The target is a STAS/SEC14 domain-containing protein from Maricaulaceae, and the sequence shown may be just one domain of it. Its site is a mostly helical surface, which a 67-residue minibinder covers with two helices. All structures and outcomes here are model predictions, and none has been measured experimentally.

Target sequence: MPLVHKTHDADPVRIETDIHGILTLRLSGELTGEVLRDAAERLVAAGQGRRVTGVLIETIDTSIAYEIADVVSAIEMIMDELSPRRCAHVSHGERTRPYMVMESTARAFAVKLQPFACETEARAWLLQR

Starting binder: MLSRRDKRDLLDFIKQVFKELDPLFDLIEENAEQGGEDAEEARERLYALYDEFNRRIAEYRREHRRQ

In silico complex, binder last:
């Protein structure tokens, strides 16, 4: 009986909601433009009919297979459809290029976007008045 | 608030600016573990351009709200 490689039960896109109105998008694995578009569509769907207080985007152990335009388009969809006051980007490493692209895109929608290494701190910031 | 056309134009500008910054990003990322004076200089230049770019985004929004 061989020990089978346990395949990752890896949907690269995971979405959570909470009672505070924070929508959480967790990304893992290889991030293609198609994955980013799917993530944005699913996050928007999760927020339909809700007042969205904030968005948390977490990237952990991801690899980059997208282009700048893919990030801009995904963030545009999120900001245009959900209109959050604040967006937090949680990552476990330095992500200068993707962070700057997300921040500049969010500025086009007057959404404050800030980086965090700790999800707890990010959530506290999203809930500040 | 920005019109749909103005928002589209600003997003296209953002894409173009970051495409032009790719060589600086590439230099920084290729030397991330080793560092080096070229990578440090590229990082300083990147942040200066990014700060200026953010000021221009704010200026664009201000000018187009009034119109």
């Amino acid at each position: 009986m061989p020990l089978v490689h346990k395949t990752h039960d890896a949907d690269p896109v995971r979405i959570e909601t909470d009672i505070h109105g924070i929508l959480t998008l967790r990304l893992s694995g290889e991030l293609t433009g198609e994955v980013l578009r799917d993530a944005a569509e699913r996050l928007v769907a999760a927020g339909q009919g809700r007042r969205v207080t904030g968005v948390l985007i977490e990237t952990i152990d991801t690899s980059i297979a997208y282009e700048i335009a893919d990030v801009v388009s995904a963030i545009e969809m999120i900001m245009d459809e959900l209109s959050p006051r604040r967006c937090a980007h949680v990552s476990h490493g330095e992500r200068t290029r993707p962070y700057m692209v997300m921040e500049s895109t969010a500025r086009a929608f007057a959404v404050k976007l800030q980086p965090f290494a700790c999800e707890t701190e990010a959530r506290a910031w999203l809930l500040q008045r | 608030m920005l019109s749909r056309r103005d928002k589209r134009d600003l997003l296209d500008f953002i894409k173009q600016v970051f495409k032009e910054l790719d060589p600086l990003f590439d230099l920084i990322e290729e030397n991330a573990e080793q560092g080096g004076e070229d990578a440090e200089e590229a990082r300083e230049r990147l942040y200066a351009l990014y700060d200026e770019f953010n000021r221009r985004i704010a200026e664009y929004r201000r000018e187009h709200r009034r119109q």

The site has a hydrophobic middle, including target I68, V72, M100, V101 and F109, bordered by acidic E76, D80 and E103 and basic R95, R97 and R107. Each step makes one or more replacements in the template, meaning the best design so far, and is compared with it.

## Step 1: R8→K

Following R8→K, the binder's predicted affinity stays about level with the template's. Binder R8, in helix 1, forms a salt bridge with target E76. Lysine keeps the positive charge but finds no lasting partner, which suggests that this bridge contributes little. The starting design remains the template.

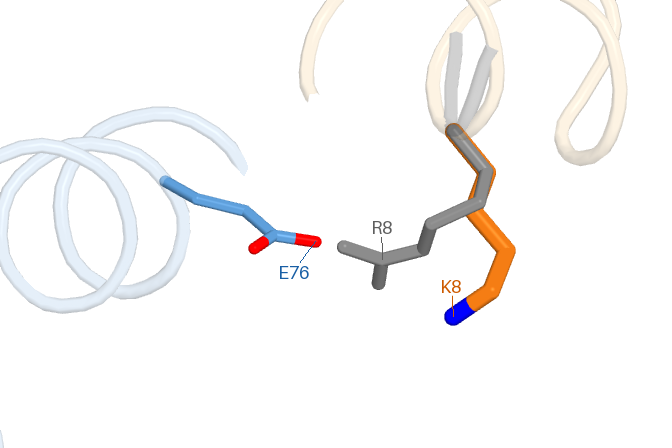
R8→K beside target E76, with the old side chain in gray, the new one in orange and target residues in blue. Throughout, dashed lines are the polar contacts of just the one model drawn; the description keeps to bonds found in a majority of the models.

## Step 2: K7→R + L11→I + F18→I

The interaction between the target and the K7→R + L11→I + F18→I variant is predicted to suffer greatly. Binder R7 keeps the lysine's contacts with target D80 and F109. I11 loses target V72, and I18 retains target I68 and V101 but loses M100 and S104. Elsewhere, binder K15, L46 and N54 lose contacts, while Y47 gains a hydrogen bond.

Isoleucine branches close to the backbone and may fit this surface poorly, though the step cannot single out one replacement. The template is unchanged.

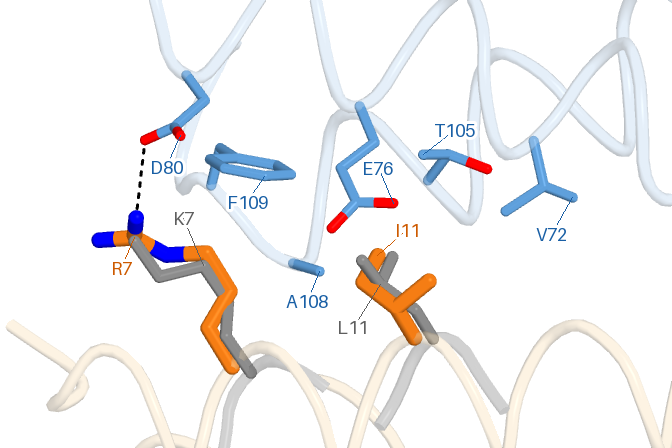
L11→I and K7→R with target V72, E76, D80 and F109.

## Step 3: A58→D

The model estimates that A58→D boosts binding. Binder A58, in helix 2, has no stable contact with the target, whereas aspartate lies against target R107 and forms a salt bridge with it. Binder N54 meanwhile switches its hydrogen bond from target R107 to E103. The gain probably comes from giving the arginine an oppositely charged partner. This variant becomes the template.

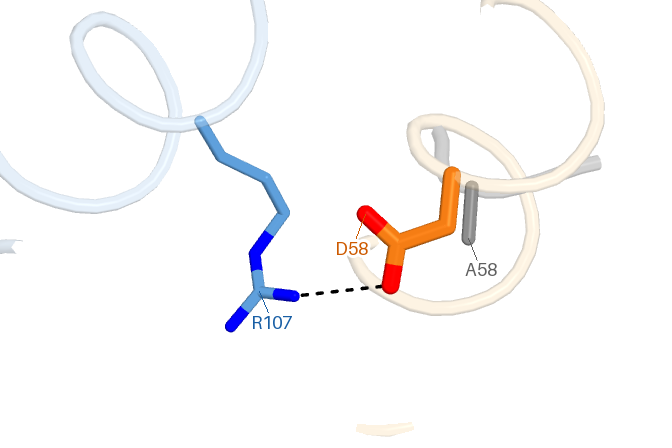
A58→D beside target R107.

## Step 4: L11→E

The L11→E variant is expected to lose much of its affinity for the target. Binder L11 rests on target V72, E76 and F109. Glutamate gains a hydrogen bond to target S73, but loses F109 and puts a negative charge next to E76. Repulsion, together with the cost of burying a carboxylate beside hydrophobic groups, likely outweighs the new bond. The template keeps L11.

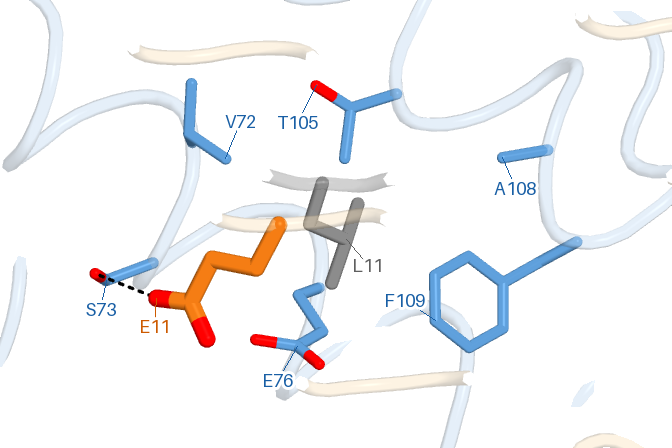
L11→E among target V72, S73, E76 and F109.

## Step 5: I14→T + D22→T + F25→Y

In the model, I14→T + D22→T + F25→Y renders the binder far less sticky toward the target. Binder I14 sits against target S104, which threonine only grazes. T22 touches target R97 without the aspartate's salt bridge, and Y25 keeps R97 but loses target M100. The bridge from binder E29 to R97 also disappears.

New contacts from binder Y50 and F53 apparently do not compensate. Thinner hydrophobic packing along helix 1 is a plausible cause, but the replacements are not tested separately. None is kept.

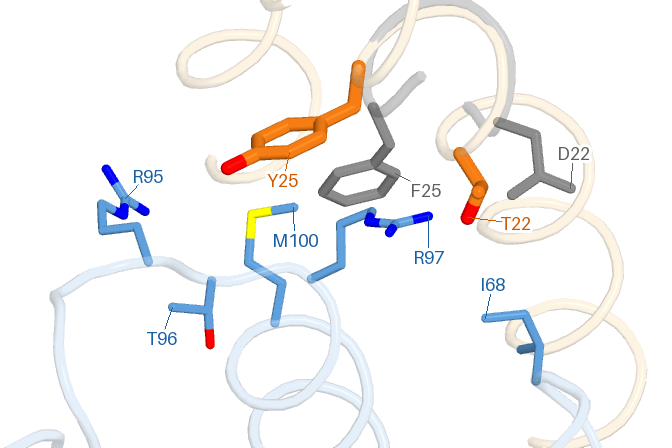
F25→Y and D22→T near target I68, R97 and M100.

## Step 6: E29→D + Y47→W + Y50→F

With E29→D + Y47→W + Y50→F, predicted affinity falls below the template's. Binder D29, shorter than glutamate, no longer bridges to target R97. W47 keeps target M100 and adds R95. F50 touches more of the target, including R95 and Y99, but lacks the hydroxyl that bonds to E103. The lost polar contacts may be worth more than the added packing, although their separate effects are unknown. The template stands.

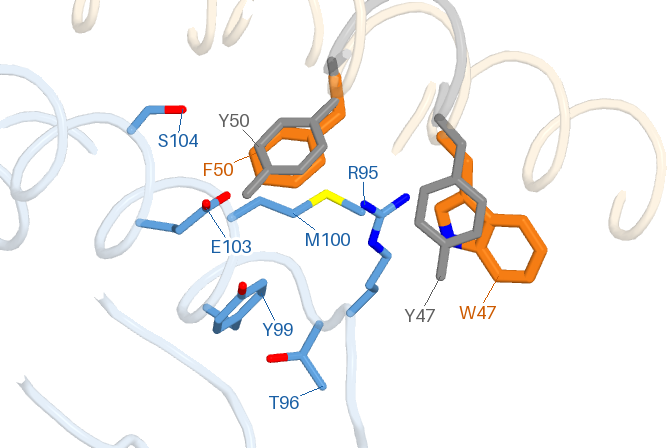
Y50→F and Y47→W with target R95, Y99, M100 and E103.

## Step 7: K7→P + F53→Y + I57→V

For the K7→P + F53→Y + I57→V variant, the modelled interaction with the target suffers badly. Binder P7 touches target A108 and F109 but cannot replace the lysine's salt bridge to D80, and proline may also disturb helix 1. Y53 loses the phenylalanine's faint contact with target S104, and the smaller V57 keeps R107 but loses S104 too. Any of these could contribute, and none is carried forward.

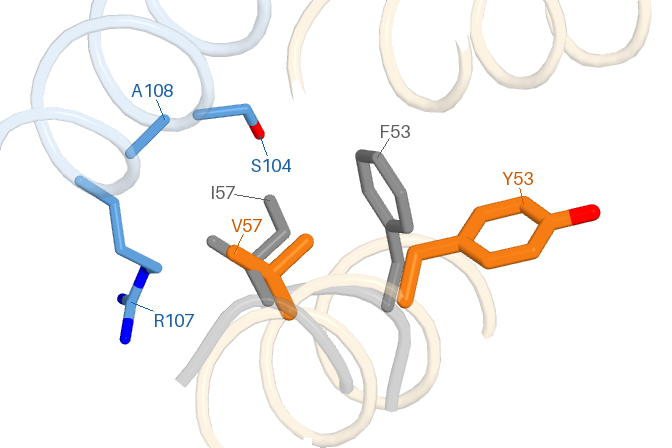
I57→V and F53→Y near target S104, R107 and A108.

## Step 8: K19→E + D22→K + N54→L

By the model's estimate, K19→E + D22→K + N54→L strengthens binding. Binder position 19 gives up a marginal contact with target I68, and position 22 loses its salt bridge to target R97. At position 54, leucine trades the asparagine's hydrogen bonds to target E103 and S104 for packing against S104 and R107. Binder Y50 gains a hydrogen bond to the backbone of target M100 and F53 settles onto S104, while F18 and L46 lose some contact.

A snugger helix 2 may explain the gain, but no replacement can be credited alone. All three enter the template, joining D58.

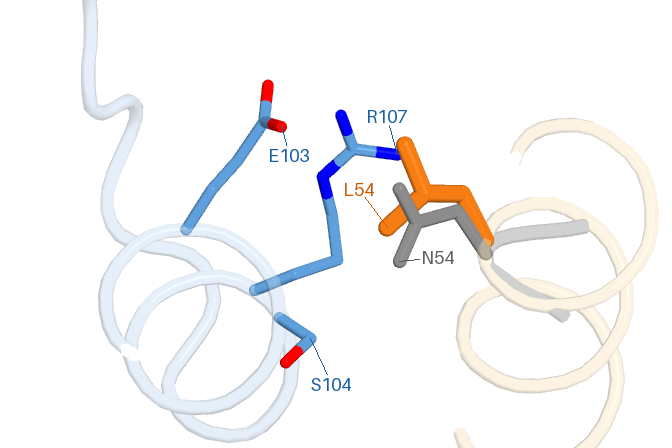
N54→L with target E103, S104 and R107.

## Step 9: R56→S

The R56→S variant is predicted to keep roughly the affinity of the template. Binder position 56 is in helix 2, and neither arginine nor serine there holds a contact with the target. That probably explains why so large a change in size and charge matters so little. The template retains R56.

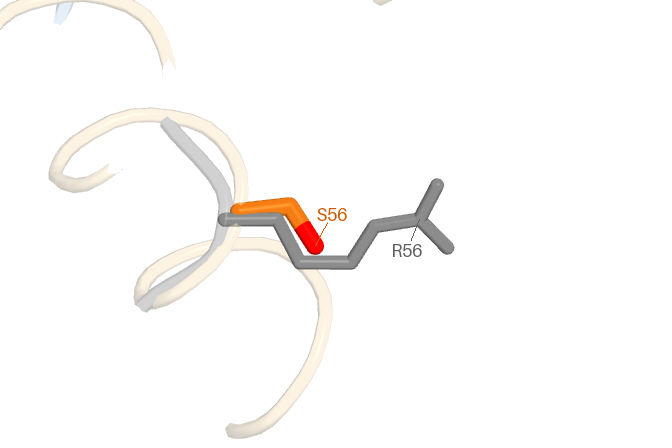
R56→S, with no target residue close enough to be drawn.

## Step 10: K15→R

K15→R leaves the binder about as sticky toward the target as before, according to the model. Lysine and arginine at this helix 1 position both lie across target A69 and V72. The contact likely uses the nonpolar stretch of the side chain, which either residue supplies. K15 stays in the template.

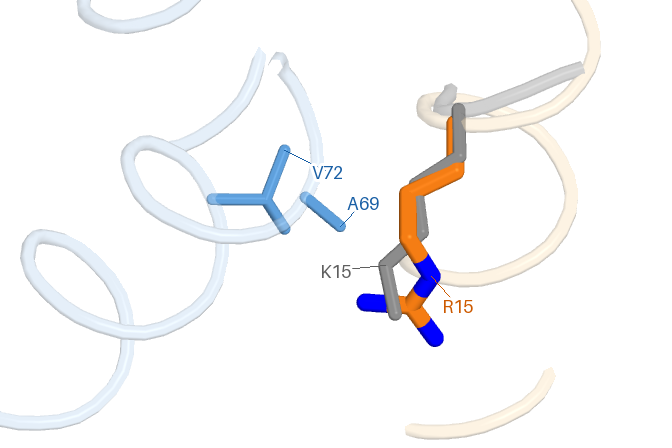
K15→R beside target A69 and V72.

## Step 11: L10→F + F25→I + E29→N

After L10→F + F25→I + E29→N, computed affinity drops sharply. In the template, binder L10 touches target A108, F25 covers R97 and M100, and E29 pairs with R97. The model cannot place the variant reliably, so its contacts are unknown. Removing both a ring and a negative charge near R97 could loosen that end of helix 1, and the bulkier F10 may add to the problem. The variant is set aside.

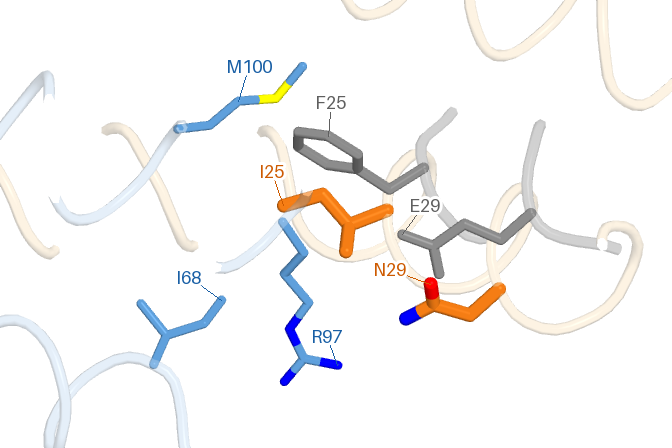
F25→I and E29→N with target I68, R97 and M100.

## Step 12: L2→N + F18→H + Y47→F

With L2→N + F18→H + Y47→F, the interaction with the target is expected to suffer. Binder position 2, in a loop, loses a slight touch on target A108, and F47 keeps the tyrosine's contacts with target R95 and M100. H18 retains target M100 and V101, adds I68, and forms hydrogen bonds with R97 and S104.

However, the salt bridges from binder K7 to target D80, and from binder D26 and E29 to R97, are lost. A polar ring in a hydrophobic patch may shift helix 1, though histidine is not tested alone. The template is unchanged.

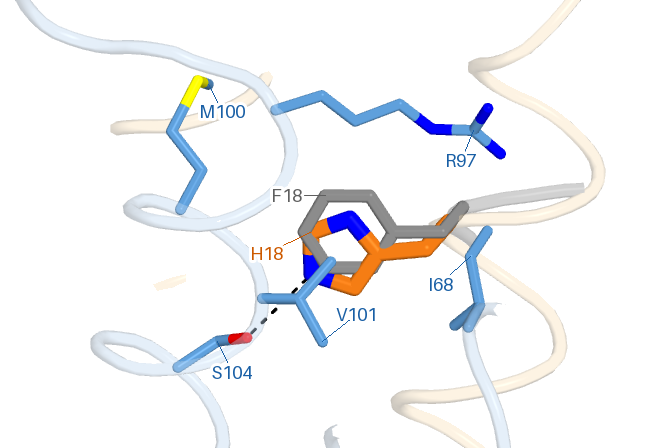
F18→H among target I68, R97, M100, V101 and S104.

## Step 13: F18→L

The model estimates that F18→L makes little difference to binding. Binder F18 sits on target M100 and V101, while leucine sits on I68 and V101, and binder L46 picks up M100. Small losses around binder L11 and D58 accompany the shift. An aromatic ring therefore seems dispensable here, and the poor result with I18 in step 2 may reflect its shape or the accompanying replacements. The template keeps F18.

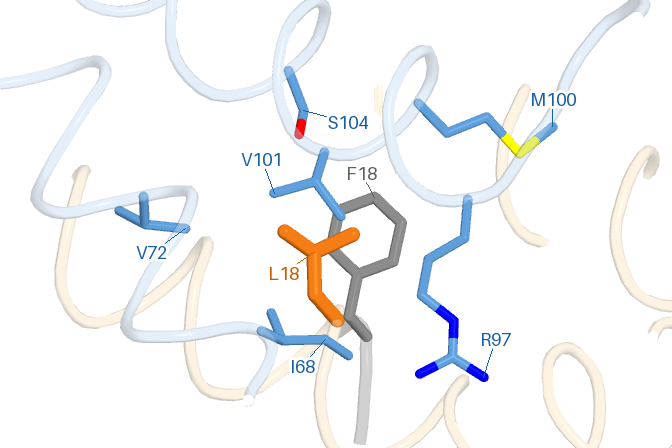
F18→L among target I68, M100 and V101.

## Step 14: Y60→F

The Y60→F variant is expected to hold about the same affinity as the template. Neither ring at this helix 2 position makes lasting contact with the target, so the hydroxyl presumably has no role at the interface. Y60 is retained.

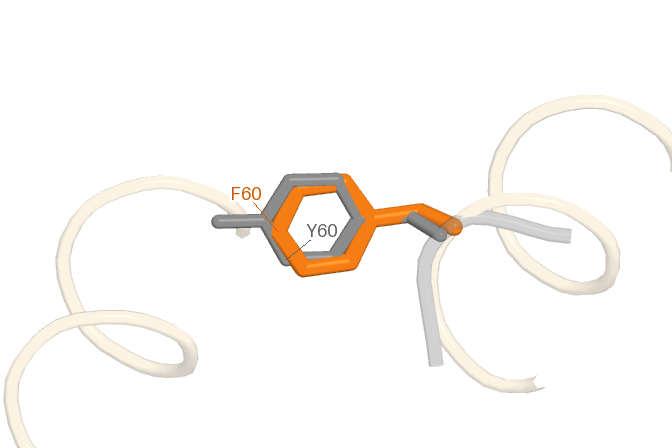
Y60→F, with no target residue near enough to be shown.

## Step 15: K15→D + F18→E + F25→Q

K15→D + F18→E + F25→Q is predicted to make the binder much less sticky toward the target. In the template, these helix 1 residues cover target A69, V72, R97, M100 and V101. The variant has no reliable modelled position on the target. Acidic and polar side chains are probably poor partners for this largely hydrophobic strip, but the share of each is unknown. None is adopted.

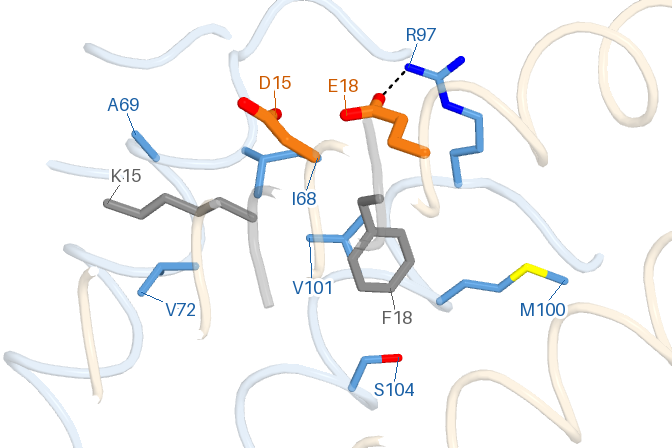
F18→E and K15→D with target I68, A69, V72, M100 and V101.

## Step 16: Y50→V

Following Y50→V, predicted affinity decreases steeply against the template. Binder Y50 packs against target M100 and E103, and forms hydrogen bonds with E103 and the M100 backbone. With valine, the model finds no dependable binding arrangement. Valine has neither the reach of the ring nor its hydroxyl, so this single replacement likely removes an anchor of helix 2. Y50 stays.

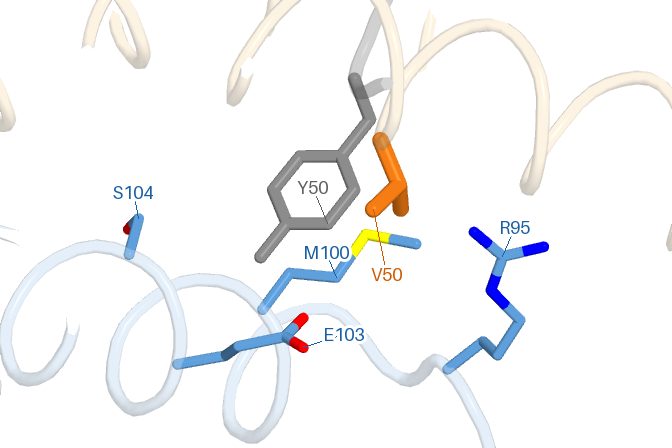
Y50→V, with the variant laid onto the template's pose, near target R95, M100, E103 and S104.

## Step 17: L2→V + L10→F + K15→N

The predicted interaction between the target and the L2→V + L10→F + K15→N variant suffers heavily. Binder V2 loses a marginal contact with target A108, but F10 still touches A108 and N15 still touches target A69 and V72. Elsewhere, binder I14 leaves target S104, D58 stops packing against R107, and binder R61 comes close to that like-charged arginine.

These shifts do not clearly explain so large a loss. L10→F also appears in step 11, which makes it a suspect without isolating it. The template stands.

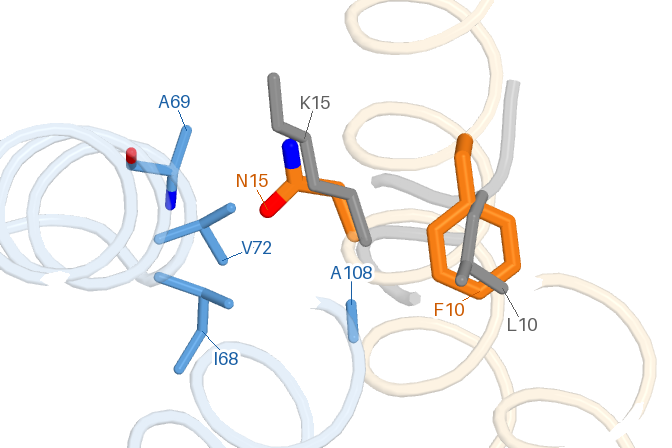
K15→N and L10→F with target A69, V72 and A108.

## The resulting design

The best design is the template from step 8, carrying K19→E + D22→K + N54→L + A58→D. It is predicted to bind far better than the starting design, and its interface is modelled with confidence.

Final binder: MLSRRDKRDLLDFIKQVFEELKPLFDLIEENAEQGGEDAEEARERLYALYDEFLRRIDEYRREHRRQ

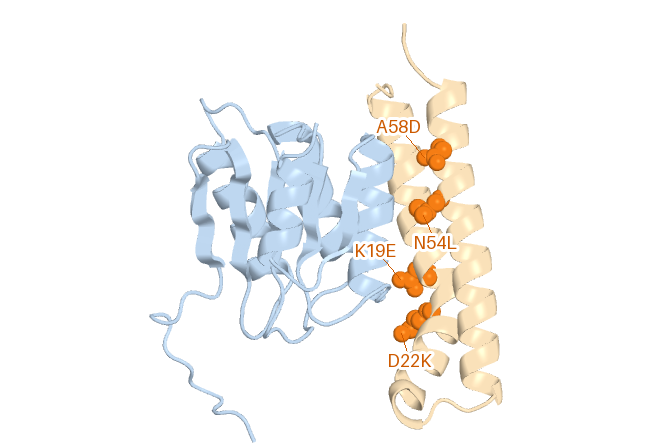
The whole final complex, with the target in pale blue, the binder in pale orange and the side chains that differ from the start as orange spheres.

## What the target wants

Along binder helix 1, the predictions favor a hydrophobic face: L10 on target A108, L11 on V72 and E76, I14 on S104, F18 on M100 and V101, and F25 on R97 and M100. Leucine also serves at position 18, and either lysine or arginine suits position 15. At the ends, binder K7 pairs with target D80, and binder D26 and E29 with target R97, although these bridges are never tested alone.

On helix 2, the clearest predicted preferences are tyrosine at position 50, for target M100 and E103, and aspartate at 58, for target R107. Binder F53, L54 and I57 supply nonpolar packing around target S104 and R107, while binder Y47 and D51 engage target R95. Positions 8, 56 and 60 tolerate the replacements tried.

The predictions argue against a negative charge at binder position 11, beside target E76, and against shrinking Y50 to valine. With less certainty, because the replacements come in groups, they also disfavor proline at 7, phenylalanine at 10, and polar side chains at 14, 18 and 25.